Designing a minibinder against ribosomal protein uL24

The target is uL24, a protein of the large ribosomal subunit, here from Actinomycetota. The binding site runs across several strands, their neighboring loops and a short helix, and it mixes hydrophobic side chains with charged ones.

The target sequence, which may be one domain of the protein: MPGVDVKKDDTVQVMTGKSRGHQGRVVRVLPKDGRVLVEGGAMAKKHQRATGRRSTSGQQLQQGGIIDMELYVDISNVQIVCKSCGRPTRVGHEVGSDGTKVRICRKCEAEL

The starting design, a 92-residue minibinder: GDEEGGEGDPDSVSAREAIAMMRRITEEVQNDEAYKAMANPFFNMQADFFIMVLERDLARDPSAEMTRRVLDFFRANPGSITADDLFRVLNQ

Predicted complex (target, then binder):
Amino acid sequence: MPGVDVKKDDTVQVMTGKSRGHQGRVVRVLPKDGRVLVEGGAMAKKHQRATGRRSTSGQQLQQGGIIDMELYVDISNVQIVCKSCGRPTRVGHEVGSDGTKVRICRKCEAEL
Amino acid sequence: GDEEGGEGDPDSVSAREAIAMMRRITEEVQNDEAYKAMANPFFNMQADFFIMVLERDLARDPSAEMTRRVLDFFRANPGSITADDLFRVLNQ
Repeated sequence: MPGVDVKKDDTVQVMTGKSRGHQGRVVRVLPKDGRVLVEGGAMAKKHQRATGRRSTSGQQLQQGGIIDMELYVDISNVQIVCKSCGRPTRVGHEVGSDGTKVRICRKCEAEL
Repeated sequence: GDEEGGEGDPDSVSAREAIAMMRRITEEVQNDEAYKAMANPFFNMQADFFIMVLERDLARDPSAEMTRRVLDFFRANPGSITADDLFRVLNQ
């Protein structure tokens, strides 16, 4: 059974492996690779302000960008972090009155 | 030949996509040495995934020279990848 219950924009925690403990938002799901791409693994905000670090030969040093180094993590190694109880959880499911499926935190039963 | 149009599978990462990501990161950190120390552990943390992707695509196209070069580099430097060395490999 694929662990595709994780969706883009979920917050997940890495539960095992070299990145264990990292929490971040899912930016892409890769079902064929069995992985998810998780934001903030090595997020470096270039906080370049007007402190006078400008190169005189041009603006090549103008670095107002963010280096985003997202992590590719095995889907089986993450759990969704429930917004209601704040804990990583396995995904439960309930079916609404109209046949719609919702994901449920298995610890507190809140909707994920 | 270069194919325009990222014909990538939205459900998987290709070697071409992984290499493009590597190029983007290594080029960005070349301009700011403060960020090299962050990029190095990232590449080492991700090495197993990159190896898997590169091996898979190389098996499908053994003539992919850049894919083979990058795969060999990751395999030769377990736990010791640096952004500078990867940048050099990507620009051979």

The binder meets the target with an N-terminal loop and its first two helices. Each mutant is made from the best design so far, the incumbent, and compared with it. All structures and binding changes here are computed predictions, unconfirmed by measurement.

The first mutant, V13→S in the binder's loop, is predicted to bind worse. Valine rests against target L30 and Y72 while its backbone hydrogen-bonds to target D33. Serine probably offers too little hydrophobic surface, though the mutant has no reliable pose in which to check this.

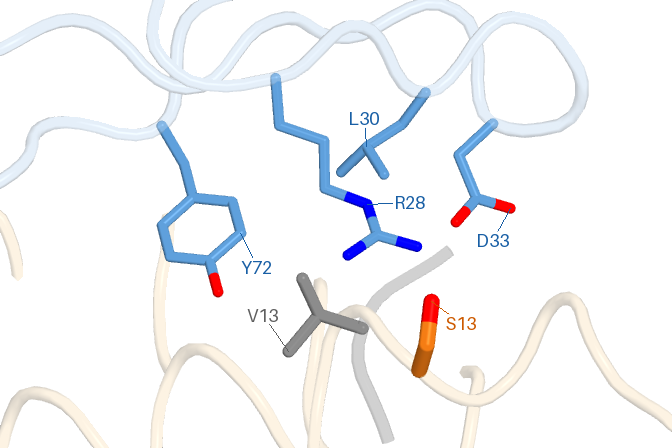
V13→S near target R28, L30, D33 and Y72, with the old side chain gray, the new one orange and target residues blue. These views use one predicted model apiece and draw its polar contacts as dashes; the description keeps to bonds found in a majority of the models.

Combining V29→L in helix 1 with F42→Q in helix 2 gives worse predicted binding. V29 only grazes target I67, whereas F42 lies against target M69 and L71. A polar amide likely suits those greasy neighbors poorly, but the new contacts are uncertain and the two effects cannot be separated.

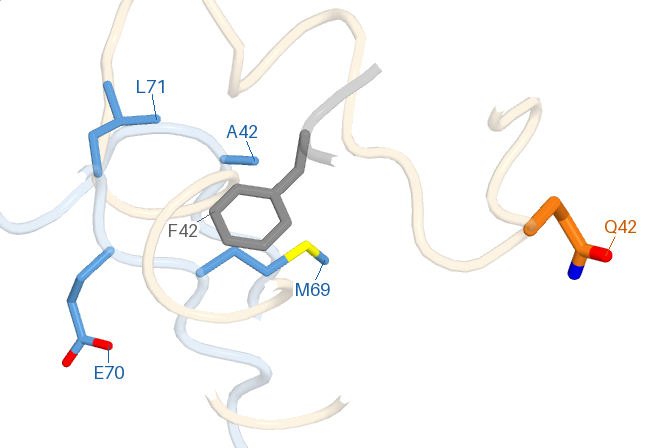
F42→Q, overlaid on the incumbent's pose, near target M69, E70 and L71.

With R56→G in helix 2, the design is predicted to bind worse and cannot be placed with confidence. Arginine forms a salt bridge with target D33. Glycine gives up that charge and may also loosen the helix.

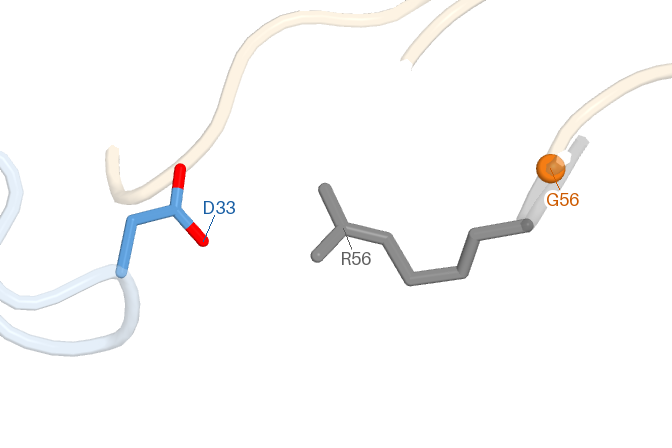
R56→G beside target D33.

The loop substitution V13→W is predicted to bind worse, with no dependable pose. Tryptophan may be too bulky for valine's place against target L30 and Y72. Together with the serine result, this suggests a preference for a compact hydrophobic residue.

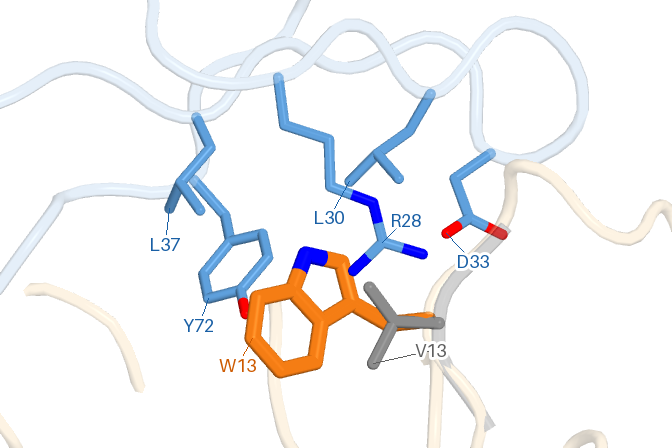
V13→W, overlaid on the incumbent's pose, near target L30, D33 and Y72.

Next come F42→N and Q46→N in helix 2, a pair predicted to bind worse. Q46 touches target L71 and Y72 and hydrogen-bonds to the Y72 backbone. The mutant's placement is unresolved, but asparagine may be too short for that bond, and too small and polar to replace the F42 ring.

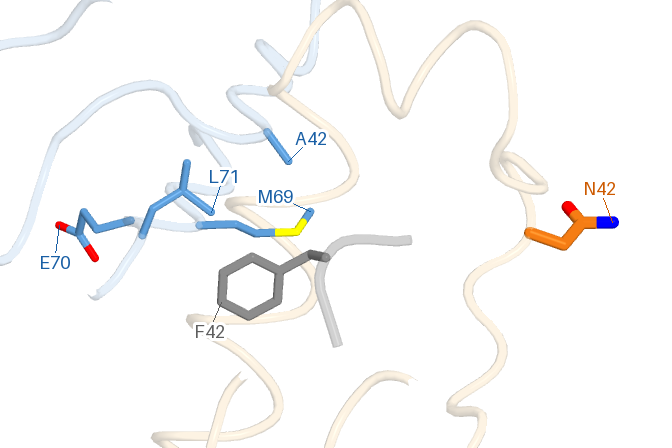
F42→N, overlaid on the incumbent's pose, near target M69, E70 and L71.

A mutant carrying D11→Y and S12→L is predicted to bind worse and finds no convincing pose. In the incumbent, D11 sits against target P31 and K32, pairing backbone to backbone with K32, while the S12 backbone bonds to target R28. Larger hydrophobic side chains might disturb the loop shape these bonds require.

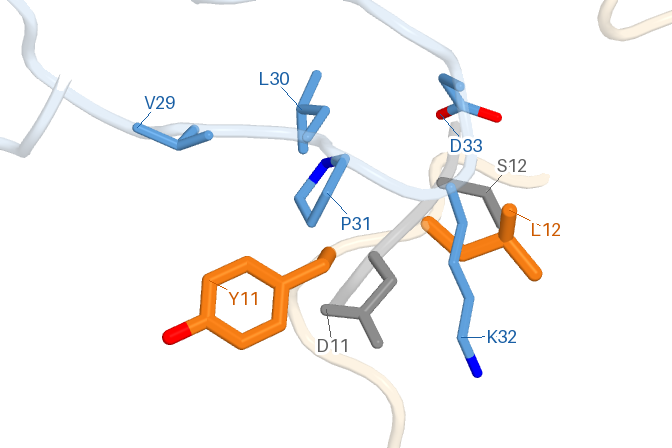
D11→Y and S12→L near target L30, P31, K32 and D33.

For E17→S with Y35→K, predicted binding is worse. E17 in helix 1 forms a salt bridge with target R28, and Y35 in helix 2 covers target A44 and I67. The new geometry is unclear, so the cost could come from losing the bridge, placing a charge on a nonpolar patch, or both.

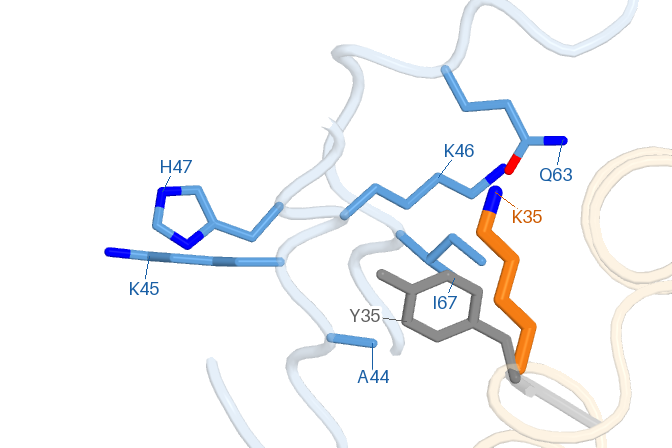
Y35→K, overlaid on the incumbent's pose, near target A44, K45 and I67.

Together, D9→W and F42→W are predicted to bind worse, leaving no trustworthy pose. Loop residue D9 forms a salt bridge with target K32 and bonds through its backbone to target R28. Tryptophan cannot keep the bridge, and at position 42 it may crowd target M69 and L71.

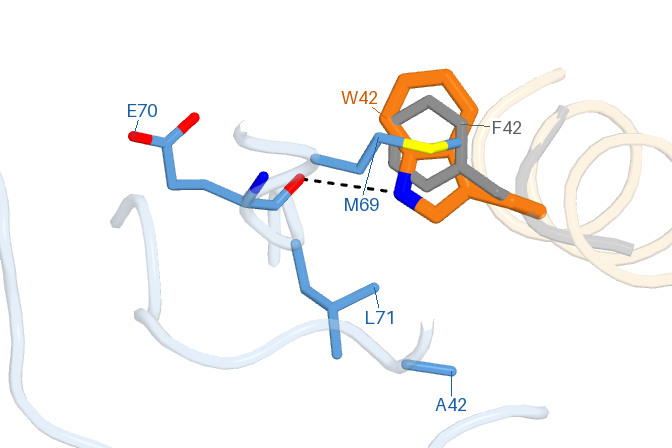
F42→W near target A42, M69, E70 and L71.

The helix 2 mutant M45→N is predicted to bind worse. Methionine lies along target K18 and S19. The shorter asparagine may fail to reach them, although the model is too uncertain to show it.

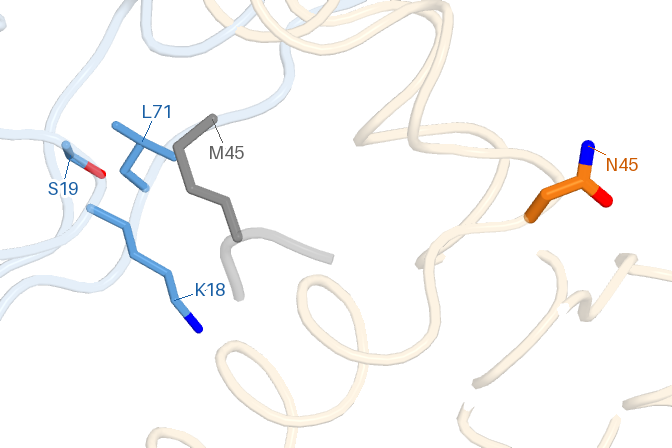
M45→N, overlaid on the incumbent's pose, near target K18, S19 and L71.

With D32→S and Y35→L, the design is predicted to bind about as well, so the incumbent stays. Position 32, in the loop between the helices, loses a faint touch on target K46. Leucine merely brushes target G65 where tyrosine covered A44 and I67, and binder A39 leaves target M69. These losses do not explain the unchanged outcome.

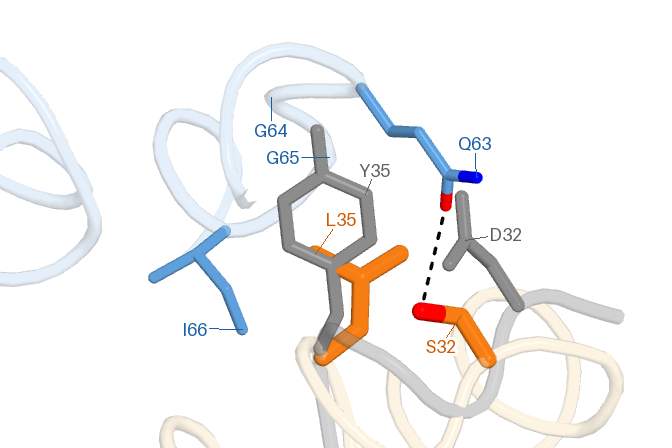
Y35→L and D32→S near target Q63, G64, G65 and I66, with the old binder overlaid on the new pose.

The loop substitution S12→R is predicted to bind better, and this mutant becomes the incumbent. Arginine keeps the backbone hydrogen bond to target R28 and adds packing against target K32, presumably through the hydrocarbon stems of these two positive side chains. Farther away, binder Y35 gains a hydrogen bond to the target G65 backbone, and binder M38 meets target M43, so the benefit may be partly indirect.

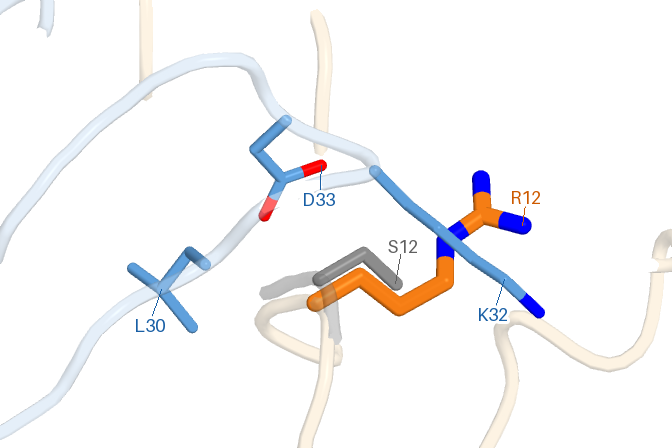
S12→R near target L30, K32 and D33.

Pairing P10→S with R12→A makes predicted binding far worse, and the pose becomes indeterminate. Both original residues bond through their backbones to target R28. The pair removes proline's rigidity and the arginine that lies against target K32, which may leave the loop poorly organized.

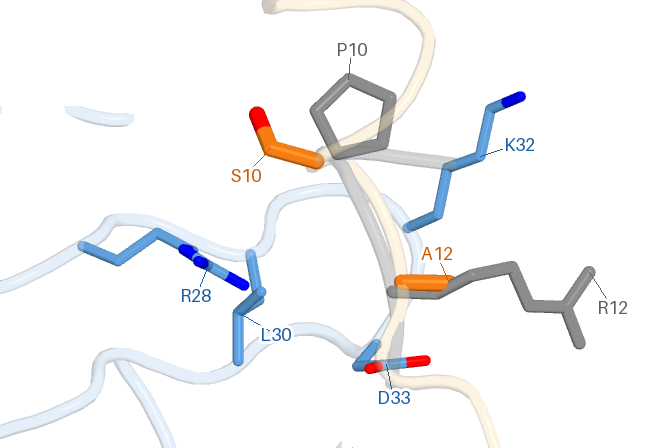
R12→A and P10→S near target R28, L30, K32 and D33.

In helix 2, A39→V with F49→I is predicted to bind far worse. A39 contacts target M69, and the F49 ring spans target D33, R35 and Y72. No reliable new contacts emerge. Isoleucine lacks the flat aromatic face, and both replacements are beta-branched, which could strain the helix.

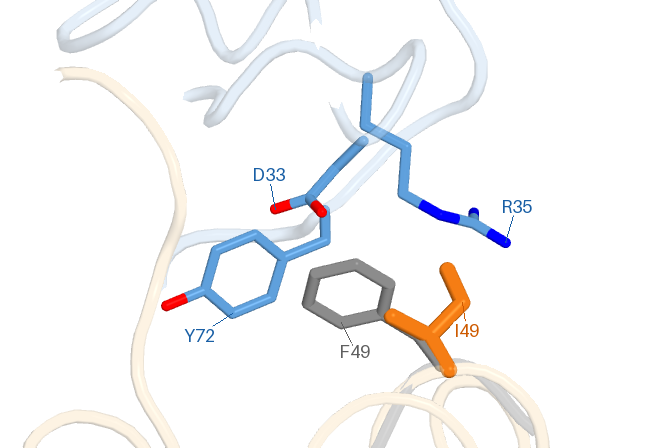
F49→I, overlaid on the incumbent's pose, near target D33, R35 and Y72.

A mutant with E28→F in helix 1 and A34→E in helix 2 is predicted to bind better, and both substitutions carry forward. Where E28 reaches only target I67, phenylalanine spreads across target A44, G65, I66 and I67. Binder F42 also gains target E70, while binder Y35 loses its bond to target G65. Burying this largely nonpolar patch is a plausible benefit. Position 34 has no steady target contact before or after, but its contribution cannot be excluded.

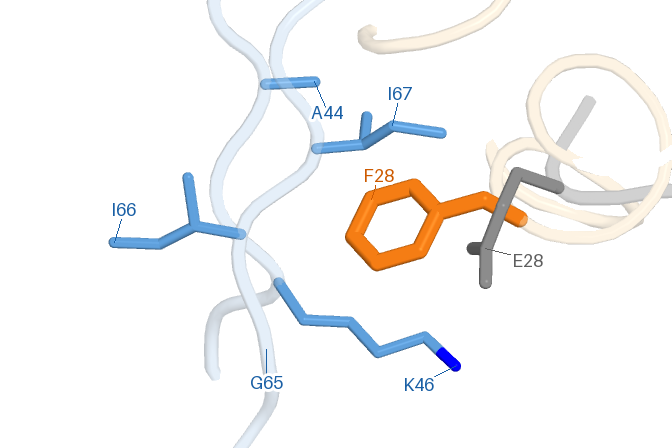
E28→F near target A44, G65, I66 and I67.

Between the helices, D32→N is predicted to bind far worse, with no credible pose. D32 has no persistent target contact in the incumbent, so contacts do not explain this. Nor is lost charge a complete answer, since serine is tolerated here in the earlier pairing with Y35→L.

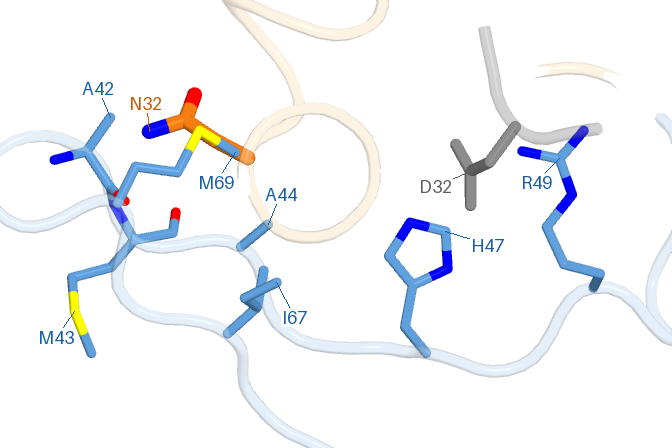
D32→N, overlaid on the incumbent's pose, near target M43, A44, H47 and R49.

The helix 2 substitution Y35→Q is predicted to bind worse. In this incumbent, tyrosine rests on target A44 and K45 and hydrogen-bonds to the backbones of target K45 and K46. Glutamine instead touches target M43 and bonds to the A44 backbone, apparently an inadequate exchange.

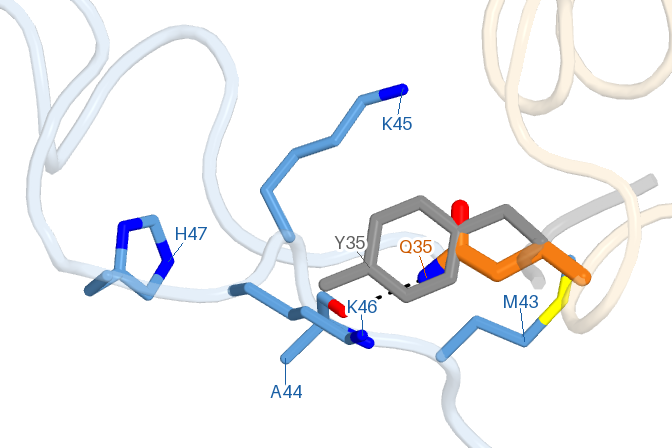
Y35→Q near target M43, A44, K45 and K46.

With A18→I in helix 1 and M45→Q in helix 2, the design is predicted to bind far better and takes over as incumbent. Alanine has no steady contact, but isoleucine reaches target Y72, which binder M21 no longer touches. Glutamine keeps the packing against target K18 and hydrogen-bonds to target S19. It roughly retains methionine's reach while adding a polar tip, which may be why it is accommodated where asparagine is not. Neither substitution is tested alone, so the gain belongs to the pair.

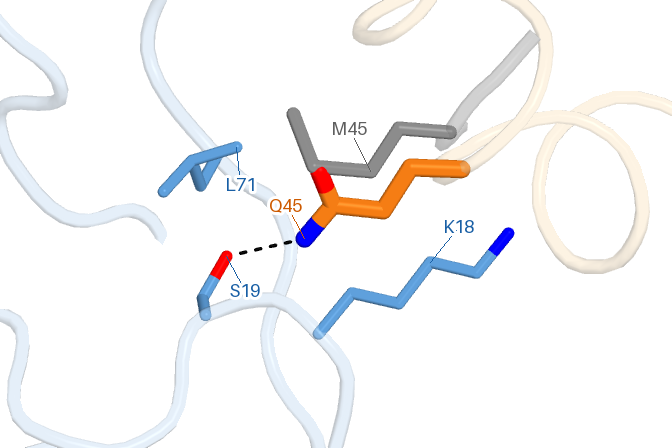
M45→Q near target K18, S19 and L71.

Applied to this incumbent, Y35→Q leaves predicted binding about the same and is not kept. Tyrosine now touches target M43, A44 and K45 and bonds to the A44 backbone. Glutamine preserves both the M43 contact and that bond. The same substitution probably costs less here because tyrosine is doing a job that glutamine can largely take over.

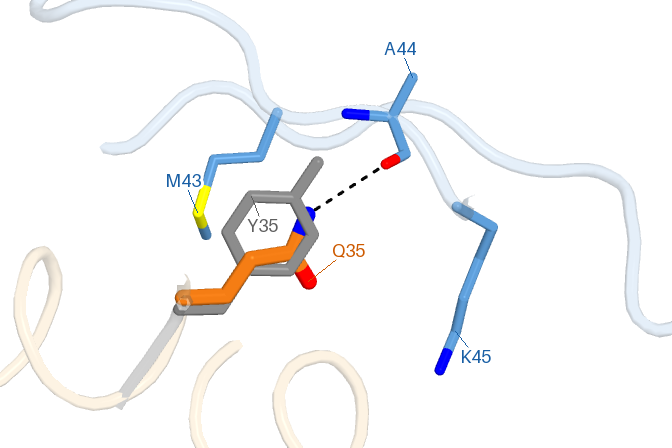
Y35→Q near target M43, A44 and K45.

The best design overall carries S12→R, A18→I, E28→F, A34→E and M45→Q. It is predicted to bind far better than the start, with a confidently modelled interface.

Its sequence: GDEEGGEGDPDRVSAREIIAMMRRITEFVQNDEEYKAMANPFFNQQADFFIMVLERDLARDPSAEMTRRVLDFFRANPGSITADDLFRVLNQ

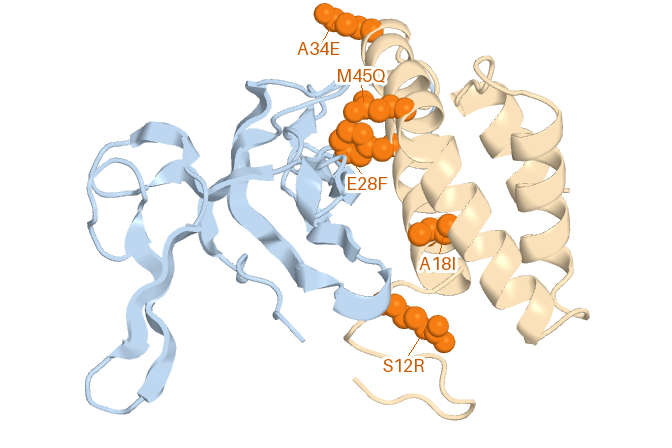
The final complex, with the target pale blue, the binder pale orange and side chains that differ from the start as orange spheres.

At the target's charged patch, the predictions favor a binder loop, D9 through V13, whose backbone hydrogen-bonds to target R28, K32 and D33. They prefer arginine at binder position 12 and a compact hydrophobic residue at 13. Complementary charges surround these bonds, with binder D9, E17 and R56 pairing with target K32, R28 and D33, respectively.

Along the strands, they favor hydrophobic cover: binder F28 over target M43 to K45 and G65 to I67, binder F42 over target M69 to L71, and binder I18, F49 and F50 around target Y72. Glutamines at binder positions 45 and 46 have the reach to bond to target S19 and the Y72 backbone. Tyrosine is the safer choice at binder position 35, where tolerance depends on context.

The predictions argue against shortening those glutamines, removing the salt bridges, putting serine or tryptophan at binder position 13, or replacing binder P10, F42 or F49, although much of that evidence comes from paired substitutions. They also disfavor asparagine at binder position 32, a reminder that a residue can matter without steadily touching the target.